The target is the carrier domain of the mitochondrial acyl carrier protein from Saccharomyces cerevisiae. The site lies toward its C-terminus, across helical stretches and their neighbouring loops, and the binder is an antibody Fv. Every structure and outcome here comes from a computer model, and none has been measured in the lab.

Target: DQVSQRVIDVIKAFDKNSPNIANKQISSDTQFHKDLGLDSLDTVELLVAIEEEFDIEIPDKVADELRSVGETVDYIASNP

Starting design: VH: QVQLQESGPGLVAPSQSLSITCTVSGFSLTSHNVNWVRQPPGKGLEWLGMILSDGNTNYNSALKSRLSISKDNSKSQVFLKMNSLHTDDTARYYCARMEENYLDYWGQGTTVTVSS VL: DIVLTQSPASLSASVGETVTITCRASGNVLAVLAWYQQKQGKSPQLLVYYADDLEDGVPSRFSGSGSGTQYSLKINSLQPDDFGSYYCQHMLMPSTFGGGTKLEIK

Numbering runs sequentially along each chain. Binder residues are marked heavy or light, and the rest belong to the target.

At the start, light L30 rests against E65, L66 and E71, light V32 against Y75, light Y50 against P59 and V62, and light M93 against S78. Light D52 and light D53 form salt bridges with K61, and the backbone of framework residue light G68 hydrogen-bonds to E65.

## Step 1: Heavy 100

The substitution is E to Y at heavy position 100, in CDR-H3, where the glutamate only brushes N79. It ranks lower than the starting design. The tyrosine grazes E57 and P80, so its large ring probably finds nowhere to settle. Light M93 gains a backbone hydrogen bond to S78, but the starting design remains the current lead.

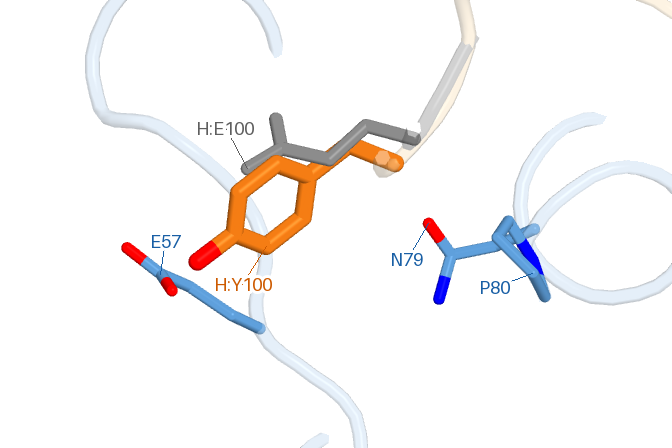
E to Y at heavy position 100 near E57, N79 and P80, with the old side chain gray, the new one orange and target residues blue. These views use one predicted model apiece and draw its polar contacts as dashes; the discussion ignores those that don't recur across predictions.

## Step 2: Light 52

Light D52, in CDR-L2, forms a salt bridge with K61, and the substitution is D to Q at position 52. This is predicted to impair binding. Glutamine keeps only faint contact with the lysine, and light M93 again bonds to S78. Losing the charge pair is the likely cost, so the aspartate stays.

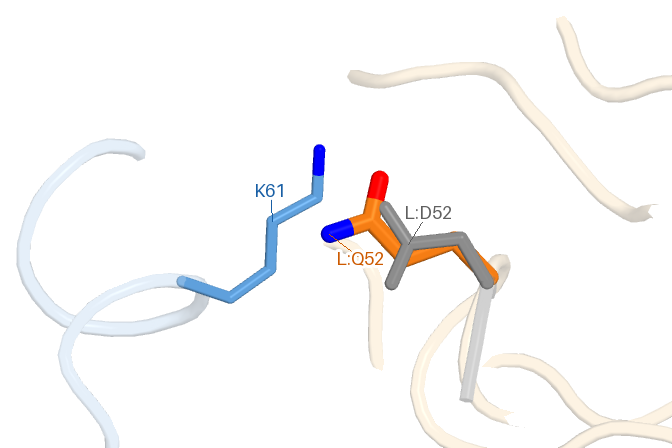
D to Q at light position 52, beside K61.

## Step 3: Light 31

Next is A to D at light position 31, a CDR-L1 alanine just within reach of K61 and E65. The design ranks far lower and is dropped. The model cannot place it on the target with confidence. A carboxylate here may be crowded or repelled by E65, though there are no reliable contacts to check that against.

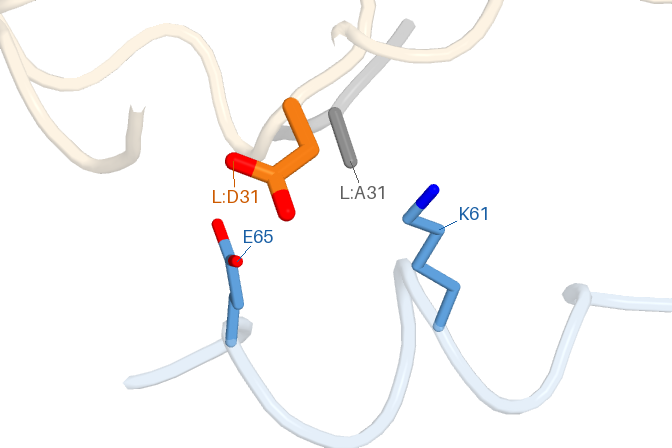
A to D at light position 31, with K61 and E65.

## Step 4: Heavy 53, 58 and 101

This step combines S to K at heavy position 53, N to G at heavy 58 and N to H at heavy 101. The first two residues, in CDR-H2, have no consistent target contact, while heavy N101 skims Y75 and S78. The combination is predicted to improve binding and becomes the current lead.

Heavy H101 lies against Y75, S78 and N79 and hydrogen-bonds to S78. Heavy K53 just reaches N79, and heavy G58 stays off the target. N79 also gains packing from heavy M98 and a backbone hydrogen bond from heavy E100. A polar ring plausibly suits this patch, but the gain belongs to the three substitutions together.

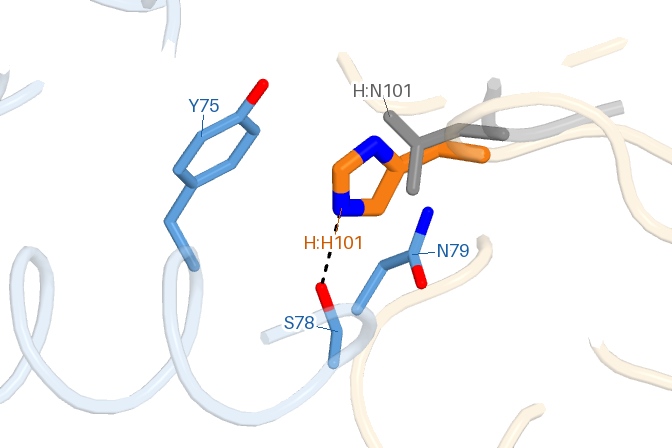
N to H at heavy position 101, with Y75, S78 and N79.

## Step 5: Heavy 98

Heavy M98, in CDR-H3, now sits against N79, and the substitution is M to E at position 98. It is predicted to be very harmful. The glutamate leaves N79 and makes only glancing contact with S78. Methionine's flexible, nonpolar chain probably suits a partly buried spot where a charge is costly, and it is kept.

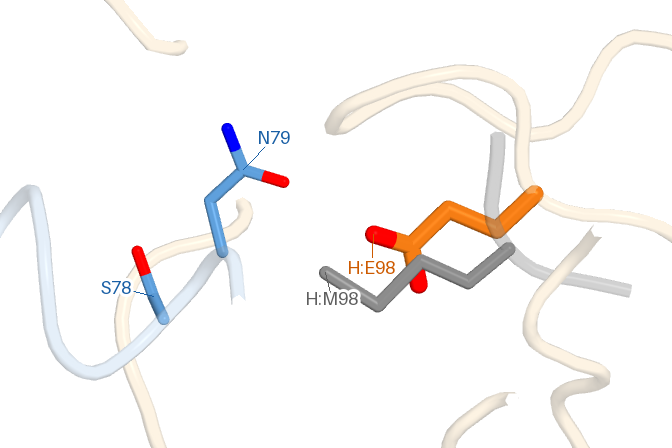
E replacing M at heavy position 98, near S78 and N79.

## Step 6: Heavy 33

Here the substitution is N to R at heavy position 33, a CDR-H1 residue that hydrogen-bonds to N79. The result is far inferior by the score and is discarded. Arginine only skirts S78, N79 and P80. Heavy M98 and heavy E100 lose N79 too, although light N28 gains a hydrogen bond to E71. The long, charged side chain may push the target's tail out of place.

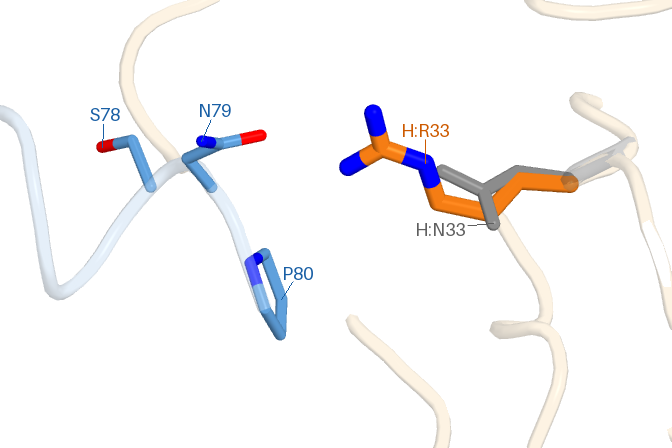
N to R at heavy position 33 near S78, N79 and P80, with the old binder laid onto the new pose.

## Step 7: Heavy 53 and 101, light 30

K to S at heavy position 53 and H to N at heavy 101 restore the starting residues, alongside L to F at light 30. Beforehand, heavy K53 brushes N79, heavy H101 engages Y75, S78 and N79, and light L30 covers E65, L66 and E71. The set ranks lower and is not kept.

Both restored residues lack stable contact, and heavy N33, M98 and E100 let go of N79. Light F30, however, extends to D74 and Y75, light L92 settles against Y75 and S78, and light M93 makes a backbone-to-backbone bond with S78. The heavy-chain losses may outweigh these gains, but the phenylalanine cannot be judged separately.

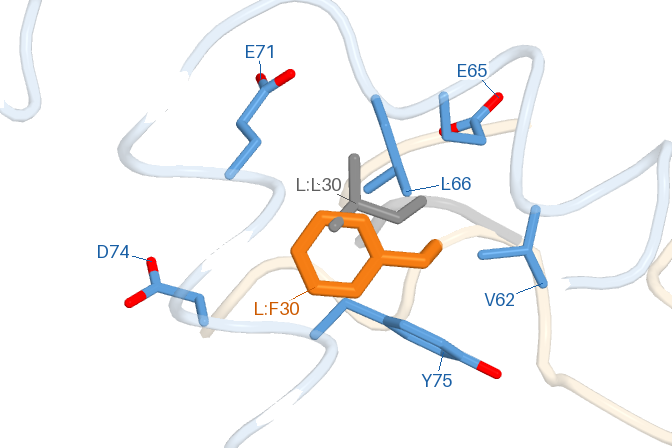
L to F at light position 30, among V62, E65, L66, E71, D74 and Y75.

## Step 8: Light 92

In CDR-L3, light L92 makes slight contact with D74, Y75 and S78. Substituting L to F at position 92 is predicted to impair binding severely, so the leucine stays. The ring actually presses more closely against those residues, so the contacts do not explain the drop. Its rigid bulk may strain the loop.

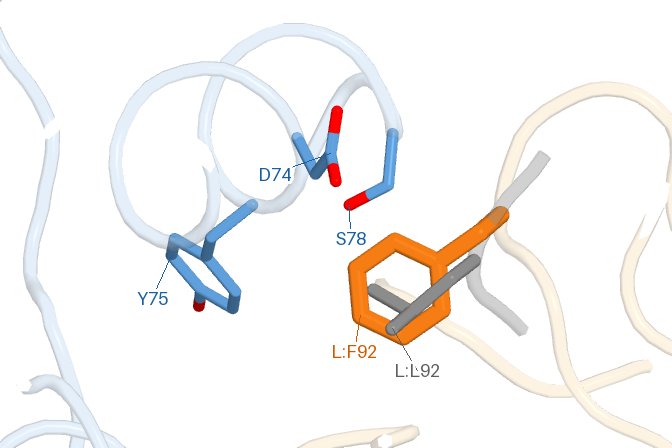
L to F at light position 92, with D74, Y75 and S78.

## Step 9: Light 92 again

The same leucine, at the edge of D74, Y75 and S78, now takes L to N at light position 92. This ranks far below the current lead. Asparagine grazes Y75 and S78, while heavy M50 meets S78 and light V32 meets V62. Together with the last step, this suggests that the position needs both nonpolar character and a particular shape.

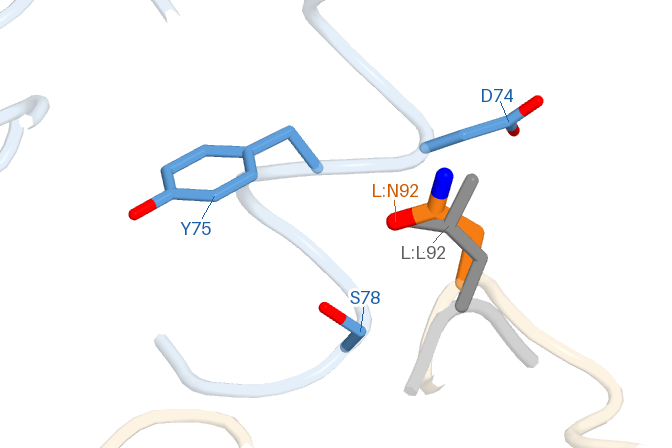
L to N at light position 92, near D74, Y75 and S78.

## Step 10: Light 93

The substitution is M to W at light position 93, where the methionine lightly contacts A77 and S78. It is inferior by the score and goes no further. Tryptophan lies against S78 and hydrogen-bonds to it through the backbone. New hydrogen bonds also join heavy H101 to the S78 backbone and light N28 to E71. However, heavy N33, M98 and E100 all lose N79, so the bulky indole may be shifting the tail unfavorably.

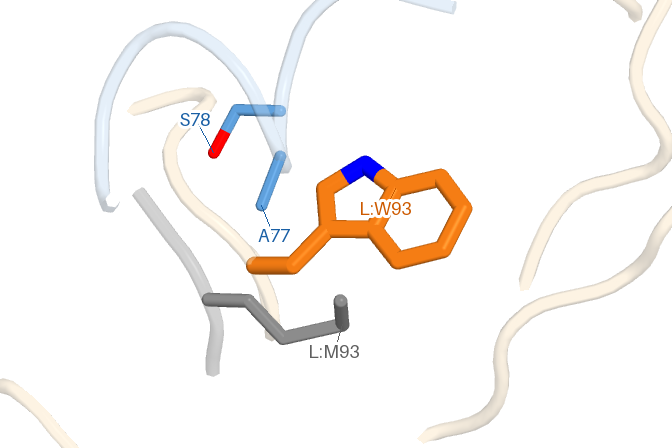
M to W at light position 93, beside A77 and S78.

## Step 11: Light 50

Light Y50, in CDR-L2, lies across P59 and V62, and the substitution is Y to R at position 50. The change is predicted to be harmful. Arginine keeps P59 but loses V62. A flat ring probably covers this nonpolar patch better, and it brings no positive charge near K61. The tyrosine is retained.

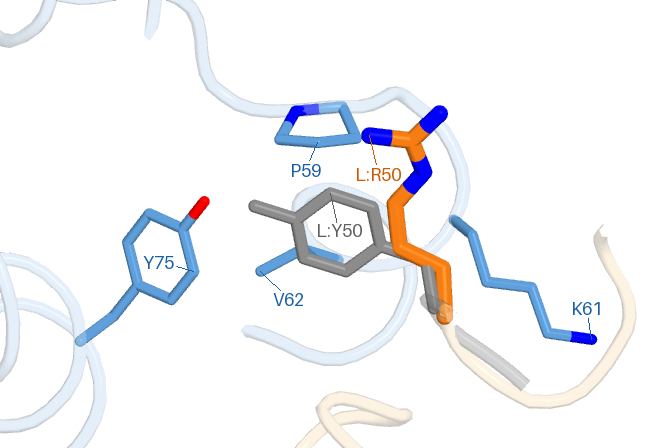
Y to R at light position 50, with P59, K61, V62 and Y75.

## Step 12: Heavy 101, light 31 and 50

This step makes H to L at heavy position 101, A to D at light 31 and Y to L at light 50. The histidine engages Y75, S78 and N79, the alanine now rests on K61, and the tyrosine covers P59 and V62. The design ranks far lower and is set aside, with no dependable placement on the target. Light D31 did the same alone in step 3, so little can be concluded about either leucine.

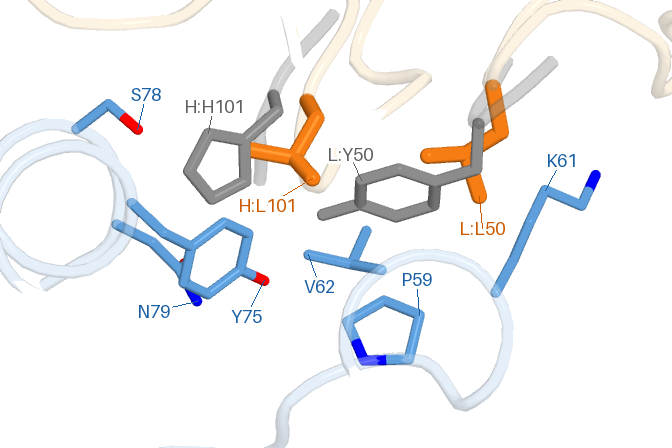
H to L at heavy position 101 and Y to L at light position 50, with P59, K61, V62, Y75, S78 and N79.

## Step 13: Heavy 100

Heavy E100 hydrogen-bonds to N79 through its backbone, and the substitution is E to D at position 100. It is predicted to be harmless but no real gain, so the current lead stands. The bond survives, as expected for one that does not use the side chain. Light Y50 adds hydrogen bonds to K61 and Y75 without evident benefit.

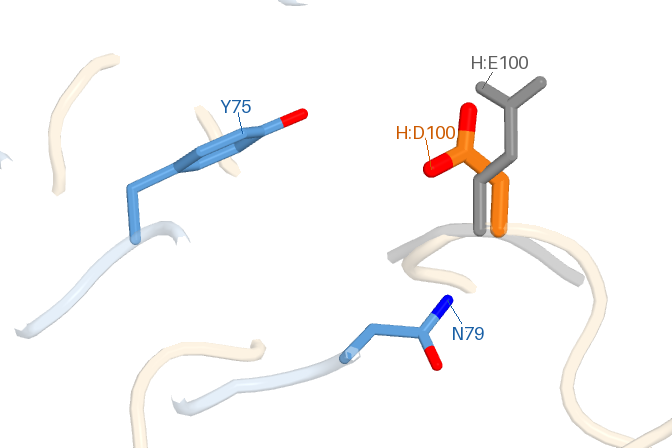
E to D at heavy position 100, with Y75 and N79.

## Step 14: Heavy 52 and 100, light 32

The substitutions are L to V at heavy position 52, E to R at heavy 100 and V to A at light 32. The old residues contact P80, N79 and Y75, respectively. Together the changes are predicted to impair binding, and none is carried forward.

Heavy V52 keeps P80 and heavy R100 keeps the backbone bond, but light A32 falls short of Y75. Heavy H101 loses its packing against N79, while it and light Y50 gain hydrogen bonds to Y75. Lost nonpolar contact could be responsible, though no single substitution is isolated.

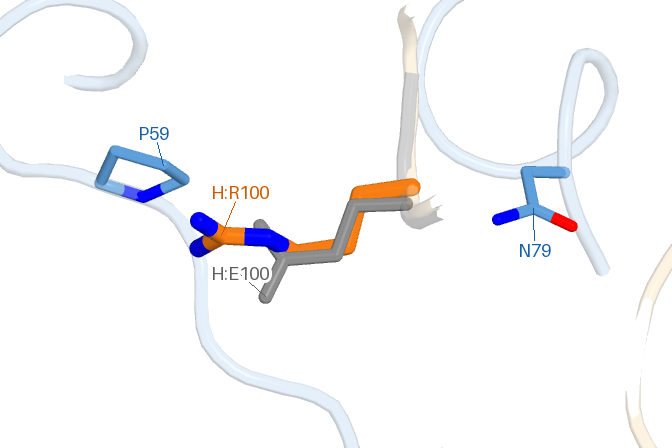
E to R at heavy position 100, with P59 and N79.

## Step 15: Heavy 100 again

Now comes E to G at heavy position 100, whose contact is still the backbone bond to N79. This design is superior by the score and becomes the current lead. The bond persists, heavy H101 hydrogen-bonds to the Y75 backbone, and the light G66 backbone bonds to K61, while light D53 loses its salt bridge. None of the side chains tried here makes a firm contact, so glycine may help by letting the loop settle more freely.

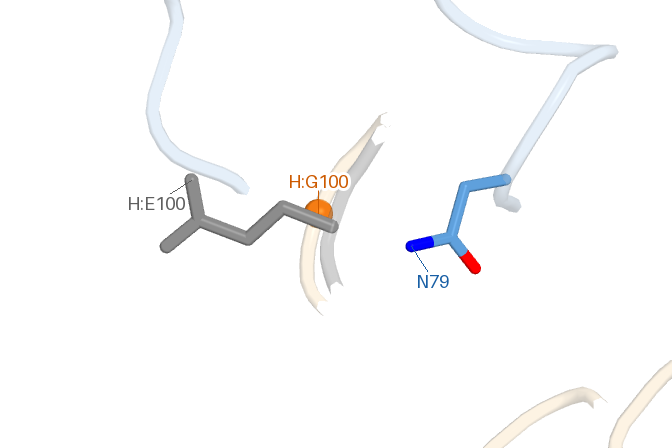
E to G at heavy position 100, beside N79.

## Step 16: Heavy 33, light 28 and 52

This step joins N to R at heavy position 33, N to K at light 28 and D to G at light 52. Heavy N33 hydrogen-bonds to N79, light N28 brushes E65, R67 and E71, and light D52 lies against K61 in a salt bridge. The trio ranks far lower and is dropped.

Light K28 pairs with E71, light D53 regains K61, and heavy H101 swaps the Y75 backbone for that of S78. But light G52 hardly reaches K61, heavy R33 again skirts the tail, and heavy M98 and G100 lose N79. The arginine and the loss of light D52 each ranked lower earlier, so they are the likeliest causes.

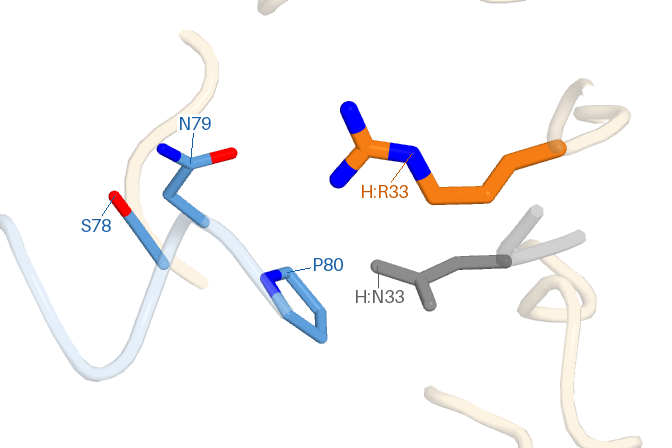
N to R at heavy position 33, with S78, N79 and P80.

## Step 17: Light 92

Light L92 still just reaches D74, Y75 and S78, and the substitution is L to I at position 92. The two designs rank about level, so the leucine stays. Isoleucine makes the same faint contacts. Set beside phenylalanine and asparagine, this points to a preference for a medium-sized aliphatic side chain.

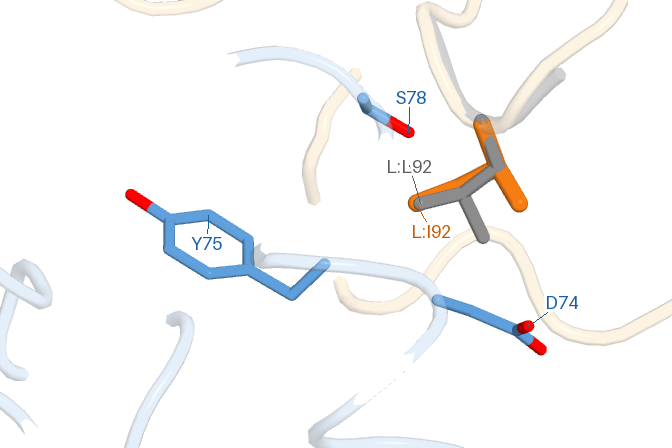
L to I at light position 92, with D74, Y75 and S78.

## Step 18: Light 30

The substitution is L to Y at light position 30, where the leucine covers E65, L66 and E71. It is predicted to be helpful and becomes the current lead. Tyrosine keeps those contacts, extends to D74 and Y75, and hydrogen-bonds to D74. Its ring has the reach phenylalanine showed in step 7, and its hydroxyl probably suits the acidic rim.

Heavy M50 now meets P80, and heavy H101 lies against P59 and hydrogen-bonds to Y75. Heavy N33, M98 and G100 lose their N79 contacts, so those are evidently not indispensable, and their loss may not be the whole explanation for earlier drops.

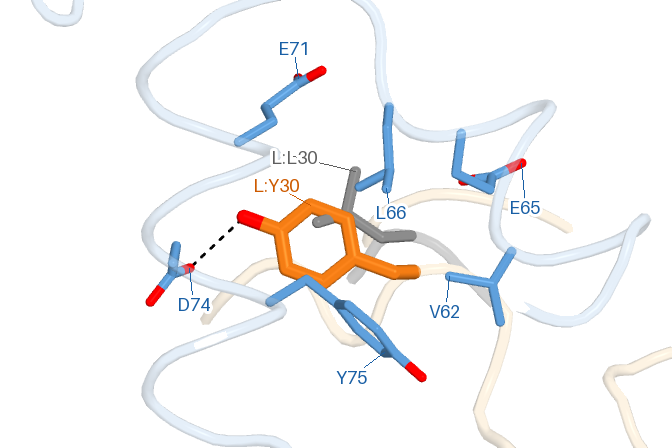
L to Y at light position 30, among V62, E65, L66, E71, D74 and Y75.

## What the predictions favor

The best design overall carries heavy K53, G58, G100 and H101 with light Y30. It ranks far higher than the start, and its interface is modelled with confidence.

Final design: VH: QVQLQESGPGLVAPSQSLSITCTVSGFSLTSHNVNWVRQPPGKGLEWLGMILKDGNTGYNSALKSRLSISKDNSKSQVFLKMNSLHTDDTARYYCARMEGHYLDYWGQGTTVTVSS VL: DIVLTQSPASLSASVGETVTITCRASGNVYAVLAWYQQKQGKSPQLLVYYADDLEDGVPSRFSGSGSGTQYSLKINSLQPDDFGSYYCQHMLMPSTFGGGTKLEIK

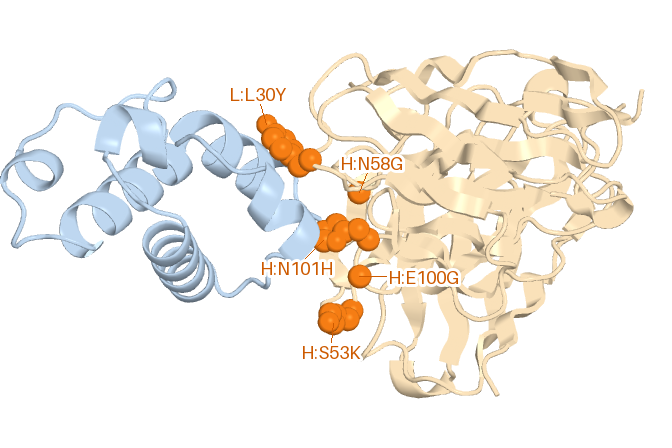
The whole final complex, with the target pale blue, the binder pale orange and side chains that differ from the start as orange spheres.

On the light chain, the predictions favor tyrosine at 30, spanning E65, L66, E71, D74 and Y75, with a small alanine at 31 beside E65 and the light G68 backbone bonded to that same glutamate. Light Y50 supplies a ring against P59 and K61, and light D52 supplies the negative charge for K61. Light 92 suits leucine or isoleucine near Y75 and S78, and light M93 bonds backbone to backbone with S78 while touching P80.

On the heavy chain, nonpolar M50, L52 and M98 gather around P80. Heavy H101, introduced as part of a group, rests against P59 and hydrogen-bonds to Y75 and N79, and glycine is the best-ranked neighbour at heavy 100.

The predictions argue against acids at light 31 and heavy 98, arginine at heavy 33 and light 50, and neutralizing light 52. They also disfavor asparagine at light 92 and large rings at light 92, light 93 and heavy 100, even where a ring adds contact.